Side-chain swaps in a nanobody designed against the toxin RelE

The target is RelE, the toxin of a bacterial addiction module, and the binder is a nanobody. All structures and binding effects described here come from computation, and none has been measured.

Target sequence: MPRFKKRGLEFLGSSLKDLKALPMKVKRQVGFDLDMVQGGEVPTSAKKMKGISGVVELIELYNKDTYRAVYVTNIGDLVYVLHCFKKKSKSGIKTPKEDIDLIRQRLRLARELSKKKETTP

Starting nanobody: EVQLQASGGGLVQPGGSLRLSCAASGISNNYRWISWYRQAPGKQREVVATIYRLGSTFYQDSVEGRFTISRDMAKNTVYLQMNSLKPEDTAVYFCNANLLSRPDVEYWGQGTQVTVSS

This is the structural model for those sequences.
Amino acid sequence: MPRFKKRGLEFLGSSLKDLKALPMKVKRQVGFDLDMVQGGEVPTSAKKMKGISGVVELIELYNKDTYRAVYVTNIGDLVYVLHCFKKKSKSGIKTPKEDIDLIRQRLRLARELSKKKETTP
Amino acid sequence: EVQLQASGGGLVQPGGSLRLSCAASGISNNYRWISWYRQAPGKQREVVATIYRLGSTFYQDSVEGRFTISRDMAKNTVYLQMNSLKPEDTAVYFCNANLLSRPDVEYWGQGTQVTVSS
């Protein structure tokens, strides 16, 4: 048996496809950070997401663009990846409304999935 | 000093299997990731599979389910098991490492040729 037990990682919706479509340097760094999260570590790129309790975003700068991978770890025994996306560098710190809405939708889904895994004694 | 030596390439028929090895000296457990890349003639080098420090793996879509990256930590060796090989897998395969101690540097090994043809 492995001496280290990692949390499982579940990508919701298109989040895995979206991660794989990011530039190579970004997806490699996000992969490393998610590996850390599964092992119970906190990546230096991680920031708590304002206005959405329990949700964390990994932030990567590359070629003047900002890339985000958004996850939650306080729901059951899994790390749920909710959304991966590119945010243009020009001025805004705020996450676009469409991405926020998707994150909230998938957060609800993560909670529903976690409840189903707690079914039946 | 960090050195990566890729080996195990060769000529194989479609549907065949090969196992590539990347012997890594000077890196022990001091890596963020070790990846296999490939480069076909006239194309850009592309990542095929990656194993991260704590054991997570990721694959390019075209090889997922056919290729498996693994490691033997006692031997400081990373493997790429390639099954169900197709002509489009023909390329020079390279191993690459990024270290915890030198996150701004990528280390590359020599390539090994894989040729899939009937």
């Amino acid at each position: 048996m492995p001496r280290f037990k990692k949390r499982g990682l579940e990508f919701l919706g298109s989040s895995l496809k979206d991660l794989k479509a990011l530039p190579m340097k970004v997806k490699r760094q996000v992969g490393f950070d998610l590996d850390m999260v599964q092992g119970g570590e906190v990546p230096t790129s991680a920031k708590k997401m304002k206005g959405i309790s329990g949700v964390v975003e990994l932030i990567e700068l590359y070629n003047k663009d900002t890339y985000r991978a958004v996850y939650v770890t306080n729901i059951g025994d899994l790390v749920y990846v909710l959304h991966c996306f590119k945010k243009k560098s020009k001025s805004g710190i705020k996450t676009p409304k469409e991405d926020i809405d998707l994150i909230r939708q998938r957060l609800r889904l993560a909670r529903e999935l976690s409840k189903k895994k707690e079914t039946t004694p | 000093e960090v050195q990566l030596q890729a080996s195990g390439g060769g000529l194989v028929q479609p549907g065949g299997s090969l196992r590539l090895s990347c012997a890594a000296s000077g890196i022990s457990n001091n890596y963020r990731w070790i990846s296999w890349y490939r480069q076909a003639p006239g194309k850009q080098r592309e990542v095929v599979a990656t194993i991260y420090r704590l054991g997570s793996t990721f694959y390019q879509d075209s090889v997922e389910g056919r290729f498996t990256i693994s490691r033997d930590m006692a031997k400081n060796t990373v493997y790429l098991q390639m099954n169900s090989l197709k002509p489009e897998d023909t390329a020079v395969y390279f191993c690459n490492a990024n270290l915890l101690s030198r996150p701004d540097v990528e280390y590359w090994g020599q390539g090994t040729q894989v040729t899939v043809s009937s």

Residues are numbered sequentially along each chain, without an antibody numbering scheme.

The starting design sits against a largely helical stretch of the target. From the nanobody's CDR2 loop, Y52 lies across target R28, G31, F32 and D35, while L54 and S56 hydrogen-bond to target K6 and D35. Binder R32 and W33 in CDR1 and L100 in CDR3 gather around target F32. The framework takes part too: Y37 and V47 rest against target M24, and D61 and E64 form salt bridges with target K20.

Each candidate makes a swap in the parent, meaning the best design so far, and is judged against it.

1. G55A adds a methyl group to a CDR2 glycine that only grazes target K6 and D35. Set against the parent, the variant is predicted to bind more weakly. Alanine grazes the same residues, so the contacts do not explain the loss; the loop may need the backbone freedom of glycine.

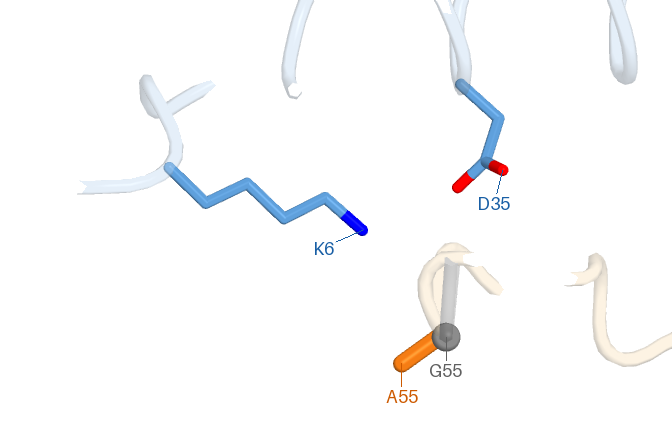
G55A beside target K6 and D35, with the old side chain in gray, the new in orange and target residues in blue. Dashes in these pictures mark polar contacts in a single prediction; the text follows the consensus of the predictions, so the two can differ.

2. Y52S removes the CDR2 ring that covers target R28, G31, F32 and D35 and hydrogen-bonds to the R28 backbone. After this swap, the binder is expected to show a large loss in affinity. No reliable bound arrangement emerges. Serine probably offers too little nonpolar surface for this patch.

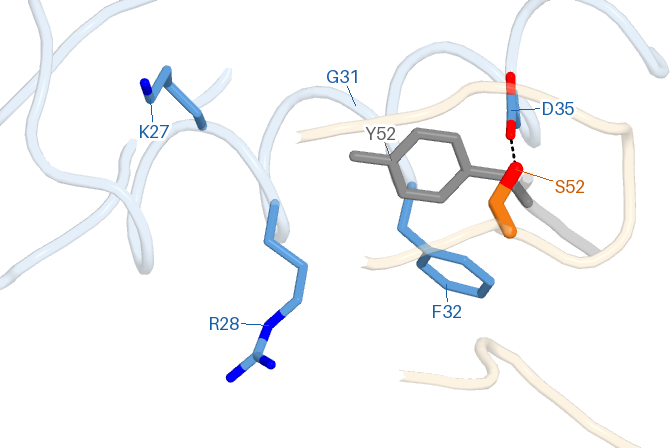
Y52S with target K27, R28, G31, F32 and D35.

3. L54F enlarges a CDR2 leucine that leans on target K6 and D35 and hydrogen-bonds to both through its backbone. As modeled, the swap appears to impair binding. Phenylalanine keeps those bonds but trades packing against K6 for target M36, and binder R53 loses its salt bridge to target E41. The rigid ring may fit this spot less well than leucine.

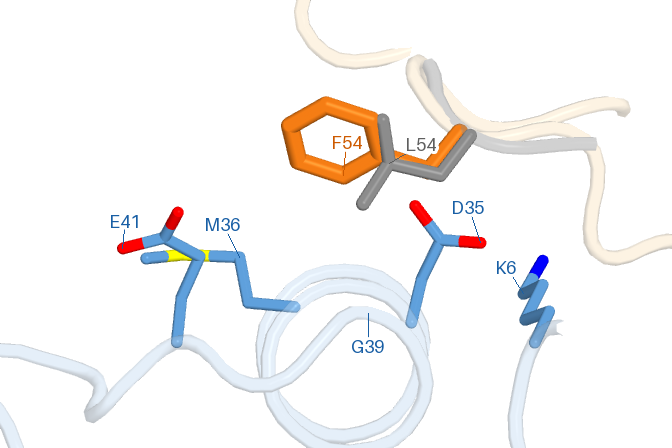
L54F with target K6, D35, M36, G39 and E41.

4. Y52T puts a small, branched alcohol in place of the tyrosine spanning target R28, G31, F32 and D35. Modeling suggests that the binder roughly retains its affinity, and the parent stays. Threonine touches F32 and hydrogen-bonds to D35. The nanobody shifts, bringing its W33, T50 and F58 against target Q29, R28 and M24, respectively, while giving up some polar CDR2 contacts. These gains and losses plausibly cancel.

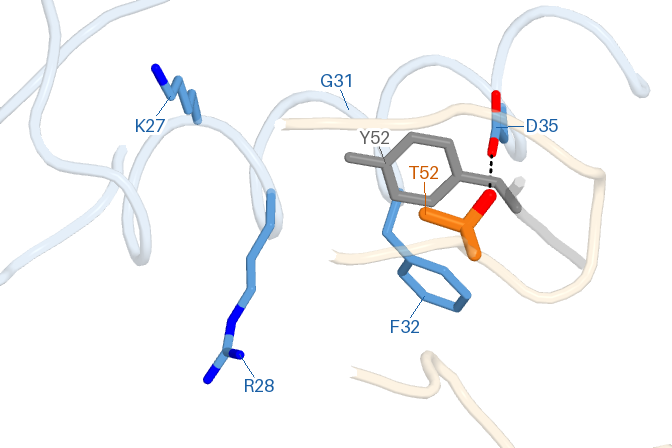
Y52T with target K27, R28, G31, F32 and D35.

5. Consider Y52D, which brings a negative charge to where the tyrosine meets target G31, F32 and D35. Relative to the parent, predicted affinity is sharply lowered. The binder cannot be placed with confidence. A carboxylate is costly to bury, and target D35 may also repel it.

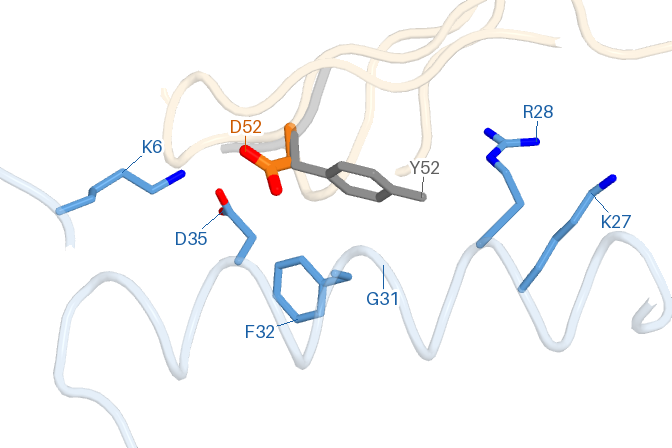
Y52D laid onto the parent's pose, with target K6, K27, R28, G31, F32 and D35.

6. W33F shrinks the CDR1 aromatic that lies against target R28 and F32. What this does to computed binding is leave it about as is, so the swap is not kept. Phenylalanine holds on to R28 but no longer reaches F32, suggesting that this particular F32 contact is dispensable in this parent.

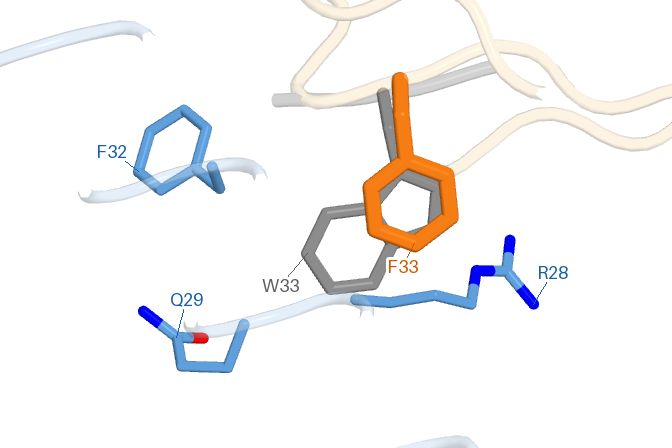
W33F with target R28, Q29 and F32.

7. R32P replaces a CDR1 arginine that hydrogen-bonds to target Q29 and touches target F32. Compared with the parent, the variant binds more weakly in the model. Proline still touches F32, and binder V47, T50 and F58 gain contacts around target K27 and R28. However, the Q29 bond and the salt bridge from binder D61 to target K20 disappear. Those losses, or proline's constraint on the loop, may outweigh the gains.

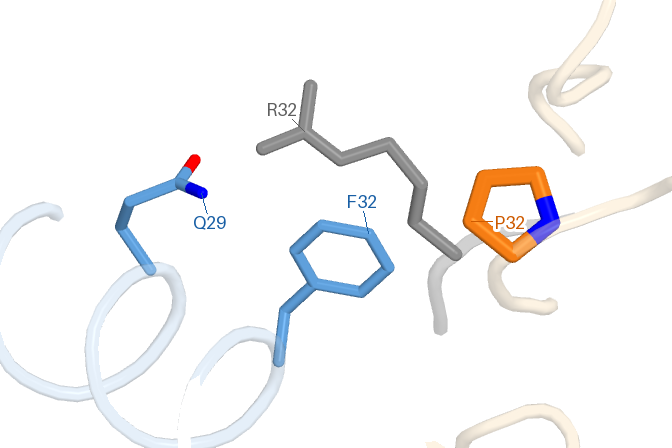
R32P with target Q29 and F32.

8. Y52L offers a branched hydrocarbon in place of the tyrosine that bonds to the target R28 backbone and covers R28, G31, F32 and D35. After this swap, the binder shows a predicted gain in affinity and becomes the new parent. Leucine settles on G31 and F32. The pose shifts much as it does with threonine: binder W33 meets target Q29, T50 meets R28, and F58 meets M24. Binder R53 loses its bridge to target E41, and L54 and S56 lose their backbone bonds to target D35. Glycine leaves a shallow hollow on a helix, and leucine probably fills the one at G31 well enough to repay those losses.

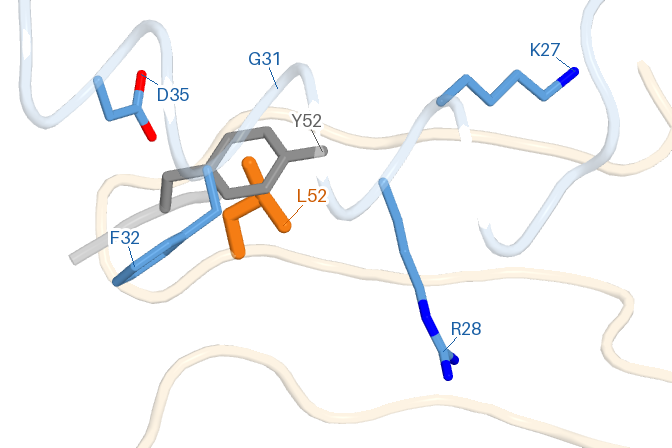
Y52L with target K27, R28, G31, F32 and D35.

9. S35V alters a CDR1 serine that, in the new parent, hydrogen-bonds to target R28. The modeled swap appears to impair binding severely. No trustworthy pose results. Valine has no hydroxyl to offer, and its extra bulk may crowd the arginine.

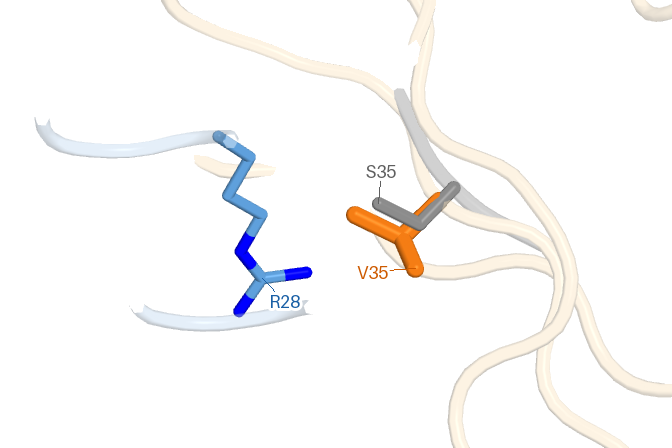
S35V laid onto the parent's pose, with target R28.

10. W33Y substitutes a phenol for the indole now resting on target R28, Q29 and F32. Modeling suggests that the binder loses much of its affinity, and its placement becomes uncertain. Since phenylalanine is tolerated in candidate 6, the hydroxyl may be at fault. The parents differ, though, so the shifted pose could instead depend more on tryptophan.

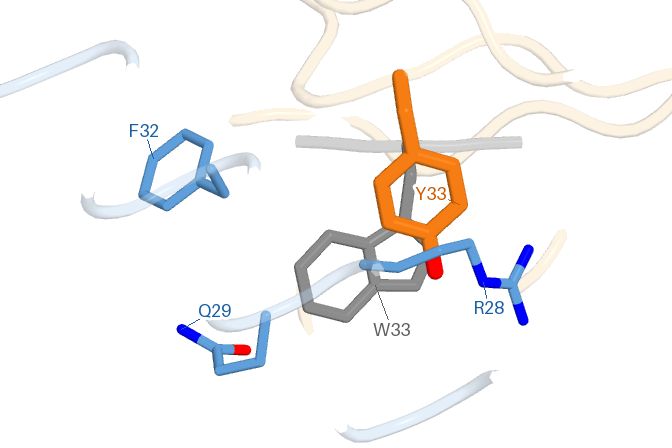
W33Y with target R28, Q29 and F32.

11. Consider S35P, which exchanges the serine bonded to target R28 for proline. Computed affinity falls far below the parent's. The model finds no convincing complex. Besides removing the hydroxyl, proline probably disturbs the local backbone, since it has no amide hydrogen to donate.

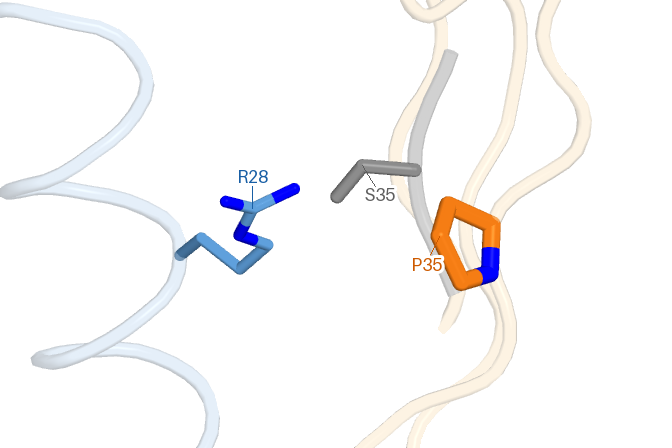
S35P with target R28.

12. L100N turns the CDR3 leucine lying against target F32 into a polar residue of similar size. Its predicted effect on binding is to weaken it. Asparagine only brushes F32, and its amide is likely a poor substitute for hydrocarbon beside that ring.

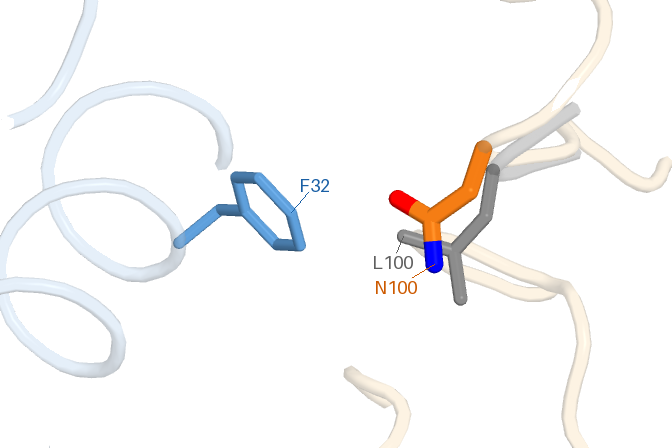
L100N with target F32.

13. S35G deletes the side chain that hydrogen-bonds to target R28. Against the parent, this variant is predicted to bind far more weakly. It has no dependable pose. Glycine cannot crowd anything, so the missing hydroxyl is the simplest explanation shared by valine, proline and glycine.

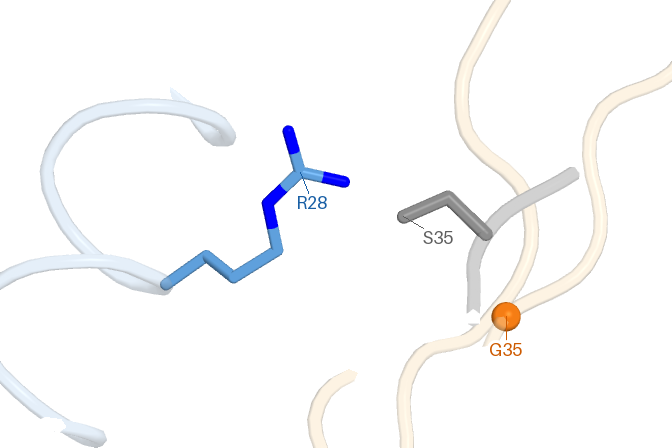
S35G with target R28.

14. L54F is made in the Y52L parent, where binder L54 rests only on target D35. After the swap, the binder is expected to show a loss in affinity. Phenylalanine also rests on D35, but binder L100 comes away from target F32. Accommodating the ring may unsettle packing elsewhere.

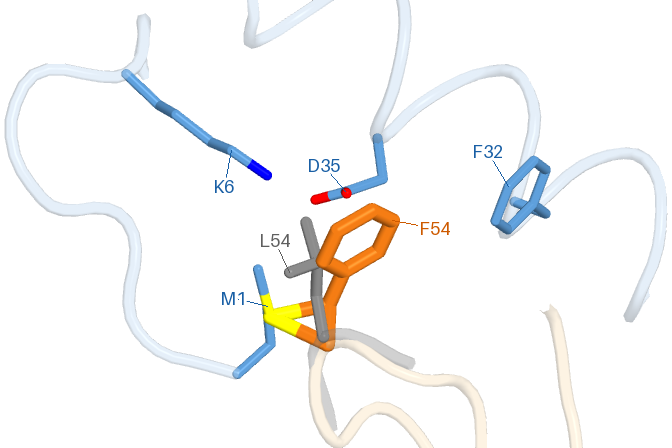
L54F with target M1, K6, F32 and D35.

15. T50Q lengthens a CDR2 residue that sits against target R28. In the model, this appears to damage binding badly. No clear binding mode remains. Glutamine may be too long for the space beside an arginine already surrounded by binder side chains.

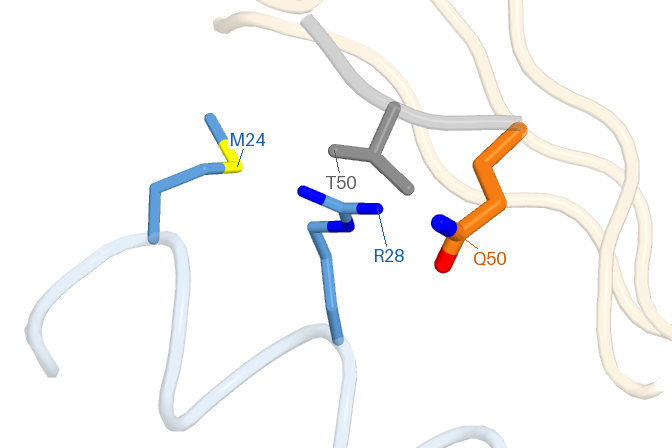
T50Q with target M24 and R28.

16. F58W enlarges the CDR2 ring that spans target M24, K27, R28 and G31. Modeling points to a large loss of affinity. The variant's position on the target is unresolved, but phenylalanine plausibly fits closely enough to leave no room for an indole.

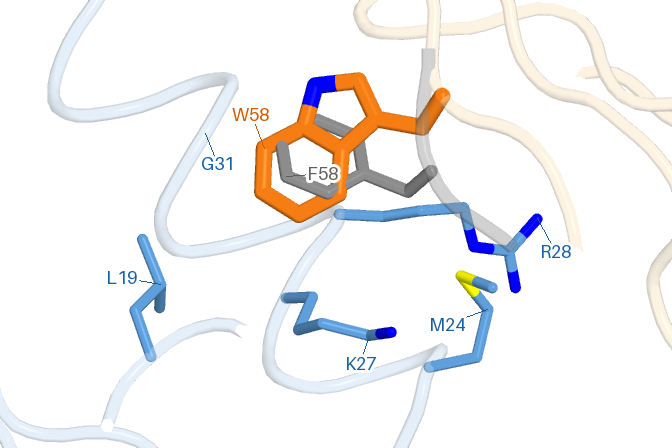
F58W with target L19, M24, K27, R28 and G31.

17. Consider R53D, a charge reversal at a CDR2 position with no lasting target contact in this parent. Predicted affinity is raised, and the swap joins Y52L in the new parent. The aspartate lies near target D35, a like charge, so the local contacts do not explain the gain. One possibility is that a less positive binder suits a target rich in lysine and arginine.

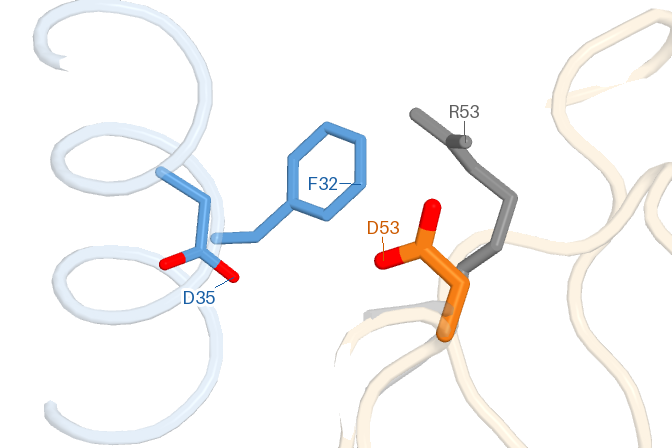
R53D with target F32 and D35.

18. L52R puts a long, positive side chain where leucine nestles against target G31 and F32. What this does to computed binding is weaken it greatly. No credible pose is found. Together with the aspartate result, this suggests that the patch rejects charge of either sign.

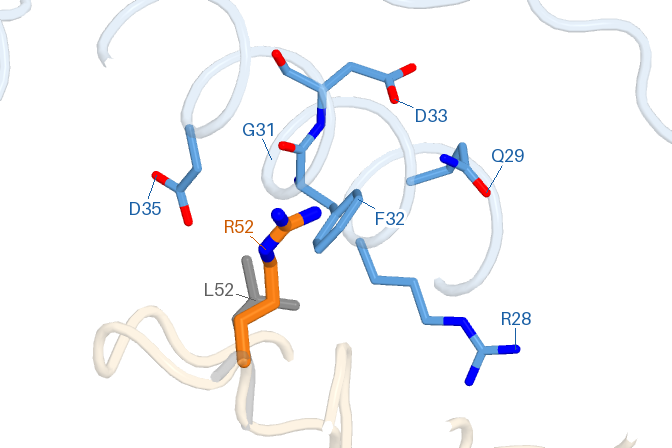
L52R laid onto the parent's pose, with target R28, Q29, G31, F32, D33 and D35.

19. L54F is now made next to binder D53, replacing a leucine that still leans on target D35. Versus the parent, the variant is predicted to bind less tightly. The ring touches D35 and reaches target R3, so lost contacts are not the explanation. The same outcome in three different parents suggests that leucine's shape suits this position better.

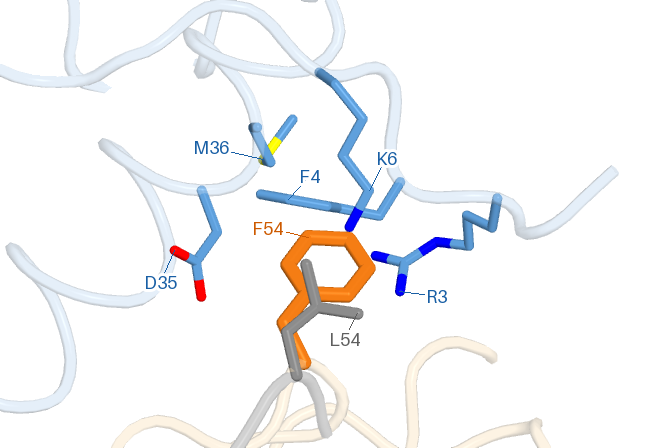
L54F with target R3, F4, K6, D35 and M36.

The best design overall is Y52L/R53D. It is predicted to bind far better than the starting nanobody, and its interface is modeled with confidence.

Final nanobody: EVQLQASGGGLVQPGGSLRLSCAASGISNNYRWISWYRQAPGKQREVVATILDLGSTFYQDSVEGRFTISRDMAKNTVYLQMNSLKPEDTAVYFCNANLLSRPDVEYWGQGTQVTVSS

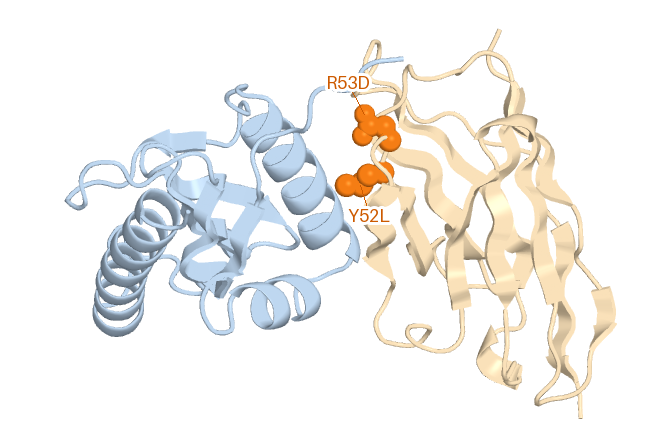
The whole final complex, with the target in pale blue, the binder in pale orange and the side chains changed by Y52L/R53D as orange spheres.

The predictions favor a binder that closely surrounds target R28 and covers the neighboring G31 and F32 with nonpolar surface. Around R28, binder S35 and Y37 supply hydrogen bonds, while W33, T50 and F58 supply packing. The preferred side chains are a small hydroxyl-bearing one at 35, compact threonine at 50, phenylalanine at 58 and tryptophan at 33, where phenylalanine is also tolerated in the starting design. Leucine is the best residue tried at 52, over G31 and F32, and at 100, beside F32.

Toward the edges, the predictions favor keeping binder R32, L54 and G55, and prefer aspartate to arginine at 53. Binder V47 against target M24 and K25, and D61 paired with target K27, complete the framework's share, though neither they nor Y37 are tested by a swap. The changes to avoid are charge or serine at 52, loss of the hydroxyl at 35, tyrosine at 33, a polar amide at 100, and added bulk at 50, 54, 55 or 58.